# Reshaping an antibody Fv against a DUF3658 protein

The starting design is an antibody Fv set against a DUF3658 domain-containing protein from Pseudomonadota. All structures here are modeled, and every verdict on binding is a prediction drawn from the modeled interface, not a measurement.

Target: MDEDELPDPDPTPEQMRAFQALSPADIAEMDRRLLSHASTRFRKVAYVVGMSMMEKDDRFKGIFDIFFARRVAELVKAGRLESQGDLRRMRYSEVRLPEK

Starting design: VH: QVQLQQSGAEVKKPGESLKISCKGSGYTSANQFIGWVRQMPGKGLEWMGIISLDYGGTRYSPSFQGQVTISADKSISTAYMQWSSLKASDTAMYYCARITIEEGDDDLYIDETITIIWGQGTMVTVSS VL: DIQMTQSPSTLSASVGDRVTITCRASQSVDFFLAWYQQKPGKAPKLLIYQIGNSQSGVPSRFSGSESGTEFTLTISSLQPDDFATYYCQQFSFSSSTFGQGTKLEIK

Folding the sequences together gives this model.
């Protein structure tokens, strides 16, 4: 198996519990941040995730990048982002905002 | 041209507090960060944490979470690292680095370029 | 949470030798992989950024490359000024990691 093709790591049980404790309002805020860092030009999912994690406040302090990446996949599934590459690998995929 | 100036060397006793600074000569673009690196005497480089100058968020390396506080004052282009209670094991050289992410101008892709500028270091000595 | 495993920890070589220093990442690295040179009592000096791009003023004998998650710094013909400690660094916005360092010593 080529190491470049490995998916992002699965979460630990502790990481999963932190994510599962998030409210619908928290999920909406994650999505807002992710969309705000995307543009009409393709850009790396890892960038969009990283910038979303670096916004001010401690709201997502215990929430790892893989959960932000999972929200990116949900936004693509919902048609709010367009993607290319393998979304299970945030460093090998890109997203952009769709045209209206 | 951006230059980083760190505060001067410190000699402290265990249990004392300390705040060291890292001042940039210019703050001109989005996507700038200040990272902090520790180097214990005779040891390698250790990443401690980072702060976004634009967004204000901080992230710490696991071994430093809860051990230090990273902060910034954007209005004077200065980042800080602060200890509430120093230990002898905090004796080390502390570097700051400014990380700037520049965006390319291609019509279809945003290609990022990362520029890093290091401060000169602040030696912190904690001894009884 | 990307770990960087750097090897070798110490490397002895002579002026004129070609040497390689390797860092292996535990995960993919796509934003920033850098190589630094550090001499005693000095701040680290950036040599290579974004895997293979030379920093301004760095001699052409320094080059960086990748294969998968393995990253290599090559010095094609050692000069006396090159005896130092070398570090790799990955940066992913919320975290960063250095390799443990390679001390390059005169044989």
């Amino acid at each position: 198996m080529d190491e470049d093709e490995l998916p992002d790591p699965d979460p630990t049980p502790e990481q999963m519990r932190a994510f599962q404790a998030l409210s619908p309002a928290d999920i909406a805020e994650m999505d807002r941040r992710l969309l705000s860092h995307a543009s009409t030009r393709f850009r790396k999912v890892a960038y969009v995730v990283g910038m979303s994690m670096m916004e001010k406040d401690d709201r997502f302090k215990g929430i790892f990048d893989i959960f932000f990446a999972r929200r990116v996949a949900e936004l693509v599934k919902a048609g709010r982002l367009e993607s290319q590459g393998d979304l299970r690998r945030m460093r090998y995929s890109e997203v952009r905002l769709p045209e209206k | 041209q951006v230059q980083l100036q760190q505060s001067g060397a410190e000699v402290k006793k265990p249990g004392e507090s300390l705040k060291i600074s890292c001042k940039g000569s210019g703050y001109t673009s989005a996507n700038q960060f200040i990272g902090w690196v520790r180097q214990m005497p005779g040891k390698g480089l250790e990443w401690m944490g980072i702060i976004s100058l634009d967004y204000g968020g901080t992230r710490y390396s696991p071994s430093f979470q809860g051990q230090v506080t990273i902060s910034a004052d954007k209005s004077i282009s200065t980042a800080y690292m602060q200890w509430s209670s120093l230990k002898a094991s905090d004796t080390a050289m502390y570097y700051c680095a400014r990380i700037t992410i520049e965006e390319g101008d291609d019509d279809l892709y945003i290609d990022e370029t990362i520029t890093i500028i290091w401060g000169q270091g602040t030696m912190v000595t904690v001894s009884s | 949470d990307i770990q960087m495993t750097q090897s070798p920890s110490t490397l002895s070589a002579s002026v004129g030798d070609r040497v390689t220093i390797t860092c292996r990442a535990s995960q993919s690295v796509d934003f920033f992989l850098a190589w630094y040179q550090q001499k005693p009592g000095k701040a680290p000096k950036l040599l290579i950024y974004q895997i293979g791009n030379s920093q301004s003023g760095v001699p052409s004998r320094f080059s960086g490359s990748e294969s998968g998650t393995e990253f290599t710094l090559t010095i094609s013909s050692l000069q006396p000024d090159d005896f130092a400690t070398y570090y790799c660094q990955q940066f992913s916005f919320s975290s960063s990691t250095f390799g443990q360092g390679t001390k390059l010593e005169i044989k």

Numbering runs sequentially along each chain. Binder residues are marked VH or VL, and unmarked residues belong to the target.

VH CDR-H1 and CDR-H2 cover the target's helical Met51 and neighboring Met54, while the long CDR-H3 follows the loop from Arg41 to Arg43. VL CDR-L1 reaches Pro9 and Arg91, and both chains meet at Tyr47. Each round starts from the best design so far.

## Round 1

The swaps are VH Glu103 to Asp, VH Glu112 to Trp and VL Phe93 to Tyr. Both glutamates form salt bridges with Arg43, and the phenylalanine, in CDR-L3, rests against Tyr47 and Gly50.

After these swaps, predicted affinity is far lower. No reliable pose emerges, so the cause is uncertain, but shortening one acid and removing the other may leave Arg43 poorly paired.

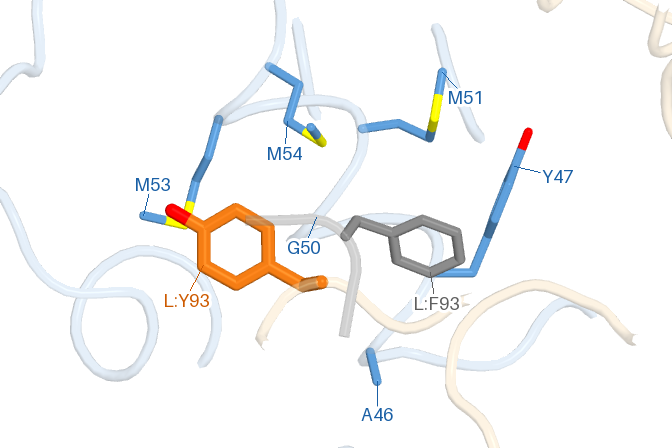
VL Phe93 to Tyr near Tyr47, Gly50 and Met54, with the old side chain gray, the new one orange and target residues blue. Each close-up shows one of several predicted models, with close polar atoms joined by dashes; only those that persist from model to model count as bonds in the text.

## Round 2

VH Thr100 goes to Glu, VH Ile110 to Ala and VL Ile51 to Leu. Only VH Ile110, in CDR-H3, has steady contacts, lying against Arg41 and Arg43 and hydrogen bonding to the Phe42 backbone.

The modeled interface becomes stronger, and all three swaps carry forward. VH Ala110 meets Arg43, Lys44 and Glu94, VL Leu51 reaches Lys44, and VH Glu100 makes no lasting contact. A smaller residue may let CDR-H3 settle closer, although no swap is isolated.

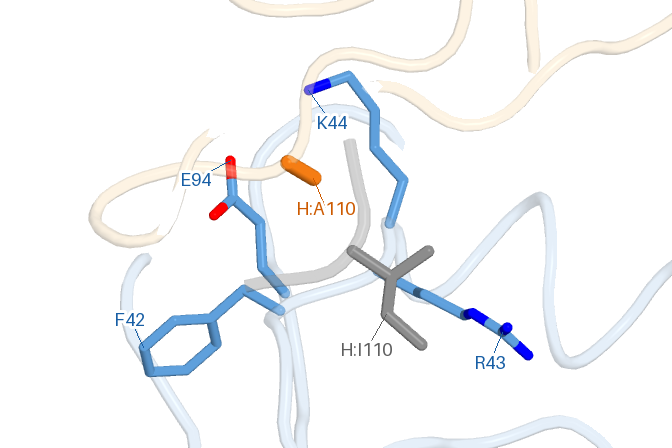
VH Ile110 to Ala beside Phe42, Arg43, Lys44 and Glu94, with the old binder superimposed on the new pose.

## Round 3

VH Gly57 goes to Asp, VH Ala110 to Thr and VL Val29 to Asn. The glycine, in CDR-H2, shares a backbone hydrogen bond with Met54, the alanine sits by Arg43, Lys44 and Glu94, and the valine grazes Arg91.

Placed in the best design so far, these swaps shift predicted binding very unfavorably. With no dependable pose, one can only suspect that a side chain at VH 57 disturbs the backbone pairing.

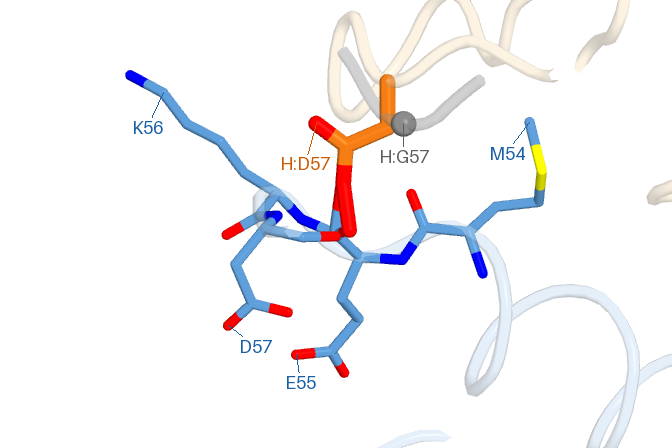
VH Gly57 to Asp beside Met54, Glu55, Lys56 and Asp57.

## Round 4

VH Ala30 goes to Thr and VL Asp30 to Ile. The alanine has no steady contact. The aspartate, in CDR-L1, touches Met90 and lies near Asp8 and Asp65.

Per the model, the pair probably enhances recognition, and both swaps are kept. VL Ile30 nestles against Pro9, Asp65 and Met90 and hydrogen bonds to the Arg91 backbone, while VH Thr30 makes no steady contact. Relief of repulsion between acids is a plausible, though not isolated, cause.

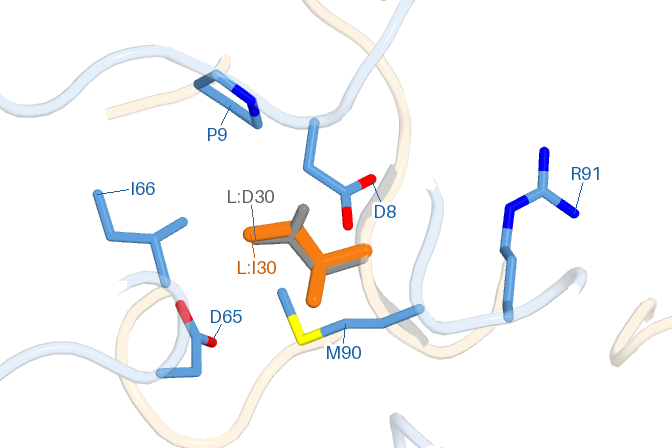
VL Asp30 to Ile among Asp8, Pro9, Asp65, Met90 and Arg91.

## Round 5

VH Ser52 goes to Tyr, VH Leu108 to Glu and VH Ala110 to Tyr. The serine touches Met54. The other two now both pair with the Phe42 backbone, their side chains meeting Phe42 and Arg43 respectively.

Predicted affinity is much lower afterward. Both tyrosines find broader contacts, but the backbone bonds to Phe42 vanish, and VH Tyr109 loses Phe42 and Gln84. The added bulk may displace CDR-H3.

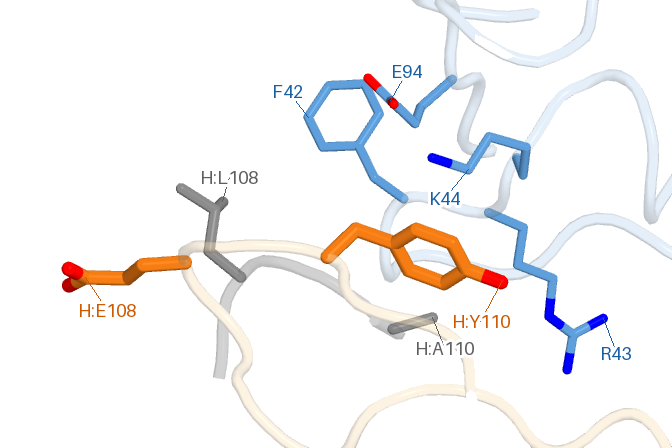
VH Ala110 to Tyr and VH Leu108 to Glu near Phe42, Arg43 and Lys44, with the old binder superimposed on the new pose.

## Round 6

VL Ile30 goes to Val and VL Phe31 to Leu. The isoleucine contacts Pro9, Asp65, Met90 and Arg91, and the phenylalanine covers Ala46 and Tyr47.

Under these swaps, the modeled interface becomes weaker. VL Val30 gives up Asp65 and Arg91, and VL Leu31 gives up Tyr47. The smaller side chains apparently fill this surface less well.

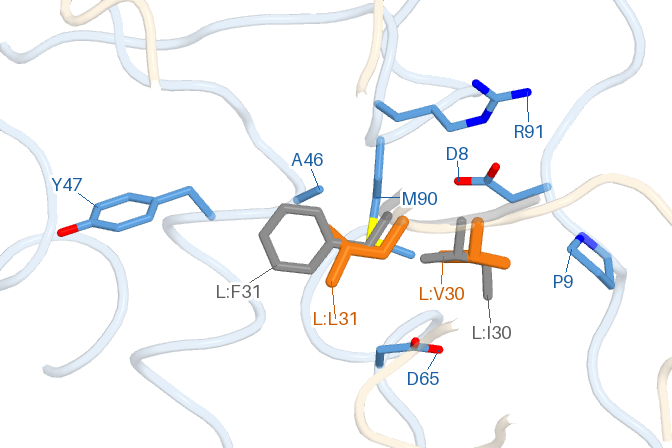
VL Ile30 to Val and VL Phe31 to Leu near Pro9, Ala46, Tyr47 and Met90.

## Round 7

VH Tyr109 goes to Phe and VH Ala110 to Ile. The tyrosine lies against Phe42 and hydrogen bonds to Gln84, while the alanine holds the Phe42 backbone.

Together they shift predicted binding unfavorably. VH Phe109 has no lasting contact, and VH Ile110 touches Arg41 through Arg43 without the backbone bond. Either the missing hydroxyl or the restored bulk could loosen the loop.

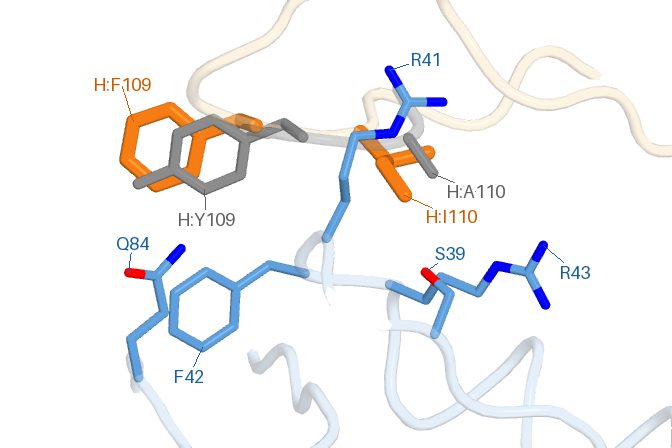
VH Tyr109 to Phe and VH Ala110 to Ile near Arg41, Phe42, Arg43 and Gln84.

## Round 8

VH Tyr55 goes to Phe and VL Ser94 to Pro. The tyrosine contacts His37, Glu55 and the Lys56 backbone. The serine touches Phe64 and hydrogen bonds to the Asp65 backbone.

The model suggests that the pair probably impairs recognition. VH Phe55 keeps its predecessor's contacts and adds Met51, whereas VL Pro94 loses its hold. Suspicion therefore falls on proline, which cannot donate a hydrogen bond.

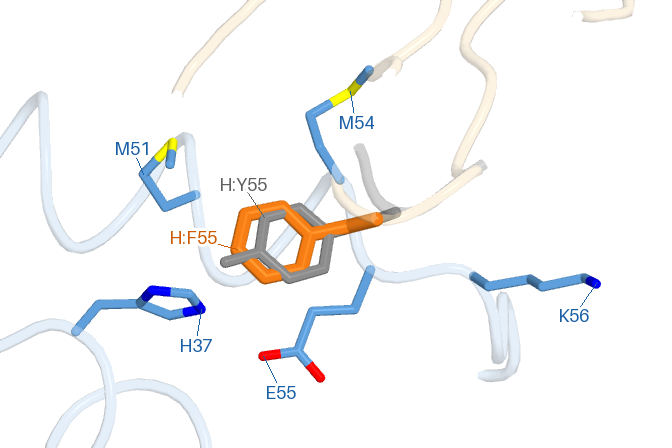
VH Tyr55 to Phe near His37, Met51, Glu55 and Lys56.

## Round 9

VH Leu108 goes to Glu, alone. The leucine meets Phe42 through both side chain and backbone.

After this swap, predicted affinity is about the same, and leucine stays. The glutamate loses the side-chain contact but keeps the backbone bond, suggesting that this side chain contributes little. The swap by itself thus cannot explain round 5.

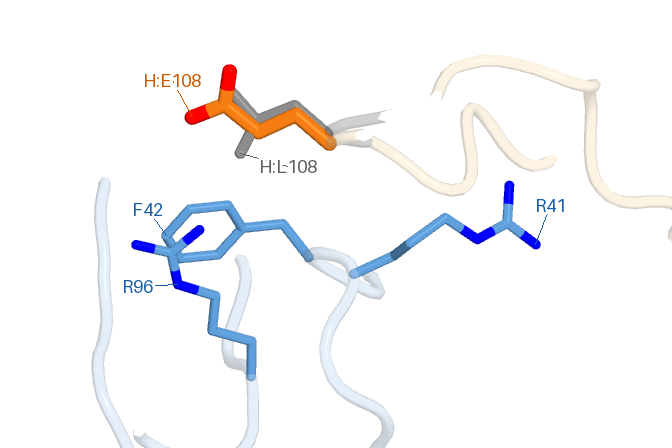
VH Leu108 to Glu near Arg41, Phe42 and Arg96.

## Round 10

VH Phe33 goes to Tyr, VH Gly57 to Leu and VL Ser28 to Thr. The phenylalanine covers Met51 and Met54, the glycine pairs with the Met54 backbone, and the serine hydrogen bonds to Asp8.

The interface is predicted to weaken. VH Tyr33 loses Met51, VH Leu57 trades its backbone bond for contacts from Met54 to Asp58, and VL Thr28 moves to Leu6 and Pro7. The new contacts seem not to repay those lost.

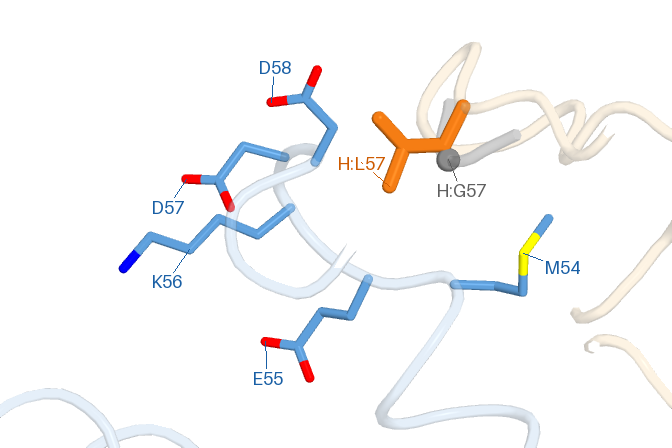
VH Gly57 to Leu beside Met54, Glu55, Asp57 and Asp58.

## Round 11

VH Leu108 goes to Glu, VH Ala110 to Ile and VL Ile30 to Gln. The VH residues pair with the Phe42 backbone, and VL Ile30 pairs with that of Arg91 while touching Pro9, Asp65 and Met90.

In the best design so far, these swaps shift modeled binding unfavorably. Those backbone bonds disappear, and VL Gln30 touches Asp8 instead of Asp65. Since VH Glu108 is tolerated alone, the other swaps are likelier causes.

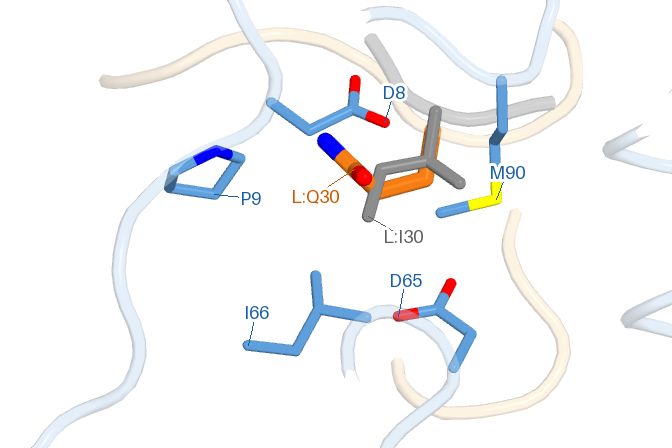
VL Ile30 to Gln among Asp8, Pro9, Asp65 and Met90.

## Round 12

VH Leu108 goes to Asp and VL Ser94 to Gln. The leucine holds Phe42, and the serine meets Phe64 and the Asp65 backbone.

Per the model, recognition is probably left intact, and neither swap is kept. VH Asp108 bonds through its backbone to Gln84 instead, while VL Gln94 preserves the Asp65 bond and adds Met53. Gains and losses appear to cancel.

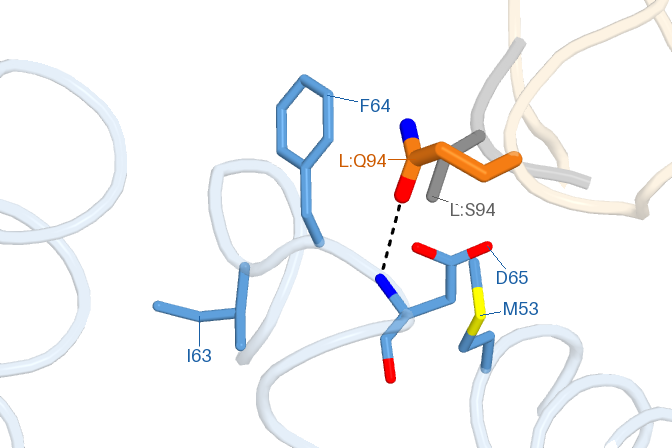
VL Ser94 to Gln near Met53, Phe64 and Asp65.

## Round 13

VH Glu103 goes to Thr and VL Leu51 to Tyr. The glutamate forms salt bridges with Arg41 and Arg43, and the leucine, in CDR-L2, brushes Lys44 and Arg91.

Predicted affinity is essentially unchanged, so the best design so far stands. VH Thr103 lies against Arg43 and Tyr47, and VL Tyr51 hydrogen bonds to Tyr92. These contacts may offset the lost salt bridges, or the bridges may be worth little.

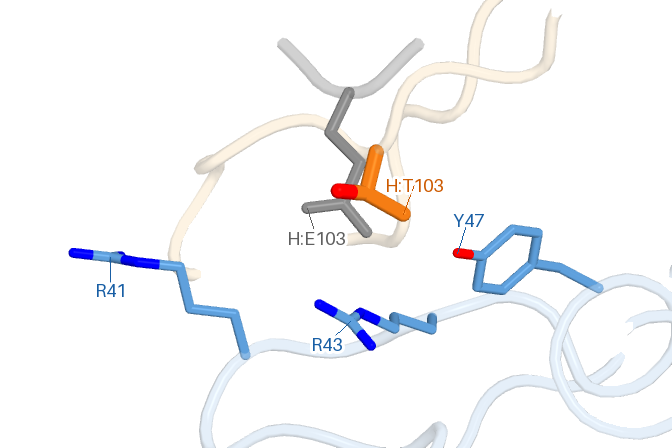
VH Glu103 to Thr near Arg41, Arg43 and Tyr47.

## Round 14

VH Gly57 goes to Trp and VL Ser92 to Asn. The glycine hydrogen bonds to the Met54 backbone, and the serine, in CDR-L3, to Asp65.

Under these swaps, the modeled interface becomes far weaker. Both bonds vanish. The tryptophan lies across Met54 to Lys56, while VH Ser52 and VH Arg59 lose their methionine contacts at Met54 and Met53 respectively, suggesting that the ring pries CDR-H2 away.

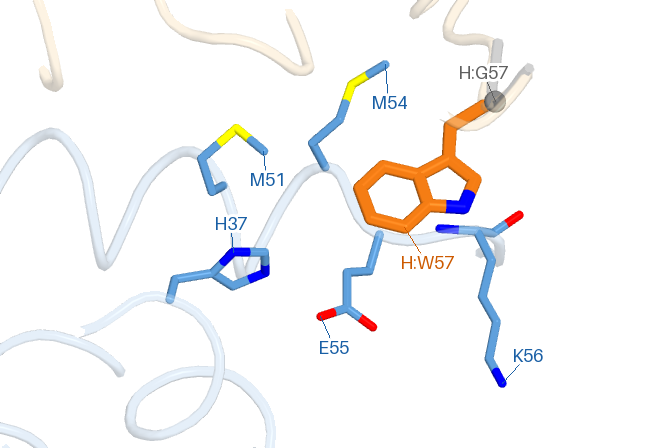
VH Gly57 to Trp near Met54, Glu55 and Lys56, with the old binder superimposed on the new pose.

## Round 15

VL Ile30 goes to Arg, alone. The isoleucine touches Pro9, Asp65 and Met90 and pairs with the Arg91 backbone.

This swap shifts predicted binding favorably and carries forward. VL Arg30 keeps the side-chain contacts and adds a salt bridge with Asp65, while VL Phe31 takes up a hydrogen bond to Arg91. Arginine probably suits this site because its long stem covers nonpolar surface and its tip complements the acid.

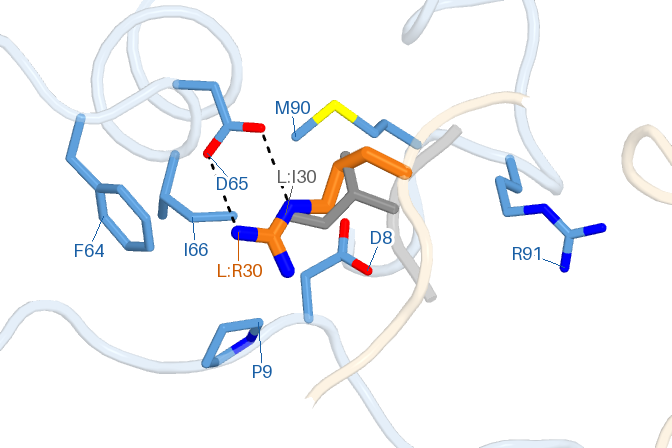
VL Ile30 to Arg among Asp8, Pro9, Asp65, Met90 and Arg91.

## Round 16

VH Asn31 goes to Leu, VH Asp106 to Trp and VL Ser28 to Phe. The old residues hydrogen bond to Tyr47, Arg41 and Asp8 respectively, the aspartate through its backbone.

Per the model, these swaps probably impair recognition severely. VH Leu31 meets Tyr47 and Met51, VH Trp106 meets Phe42 and Glu94, and VL Phe28 meets Leu6. The hydrogen bonds are gone, and nonpolar contact appears a poor substitute.

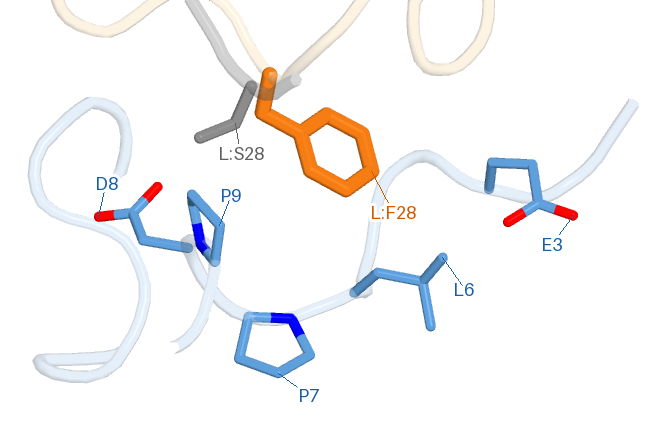
VL Ser28 to Phe near Leu6, Pro7, Asp8 and Pro9.

## The final design

The best design overall comes from round 15, with a confidently modeled interface and far better predicted binding than the start. It carries VH Ala30 to Thr, VH Thr100 to Glu, VH Ile110 to Ala, VL Asp30 to Arg and VL Ile51 to Leu.

Final design: VH: QVQLQQSGAEVKKPGESLKISCKGSGYTSTNQFIGWVRQMPGKGLEWMGIISLDYGGTRYSPSFQGQVTISADKSISTAYMQWSSLKASDTAMYYCARIEIEEGDDDLYADETITIIWGQGTMVTVSS VL: DIQMTQSPSTLSASVGDRVTITCRASQSVRFFLAWYQQKPGKAPKLLIYQLGNSQSGVPSRFSGSESGTEFTLTISSLQPDDFATYYCQQFSFSSSTFGQGTKLEIK

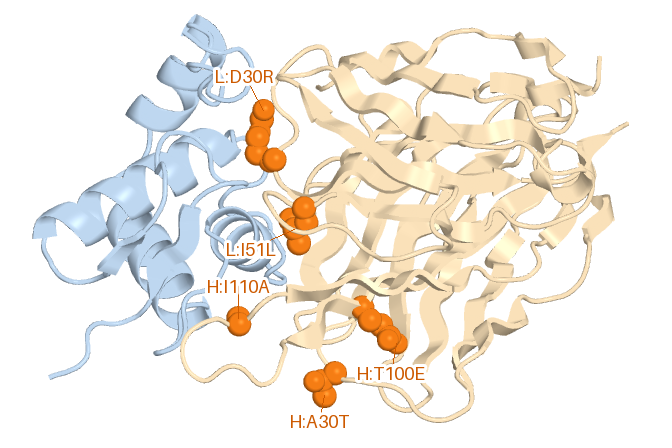
The final complex, with the target pale blue, the binder pale orange and side chains that differ from the start as orange spheres.

## What the target wants

The predictions favor a long, positive side chain at VL 30, where it can pair with Asp65 and cover Pro9 and Met90. This is the only gain traced to a single swap, so the remaining preferences are more tentative.

Along the Arg41 to Lys44 loop, they favor backbone pairing, with small alanine at VH 110 and tyrosine at VH 109 to reach Gln84. VH 108 tolerates an acid, and VH 103 can do without one when VL 51 is tyrosine. Around Tyr47, Met51 and Met54, they favor phenylalanines at VH 33, VL 31 and VL 93, and glycine at VH 57, where every replacement tried belongs to a design predicted to be weaker.

They also favor keeping polar side chains at VH 31, VL 28, VL 92 and VL 94. The things to avoid are an acid at VL 30, bulk at VH 57 or VH 110, and large hydrophobic residues that cost existing hydrogen bonds.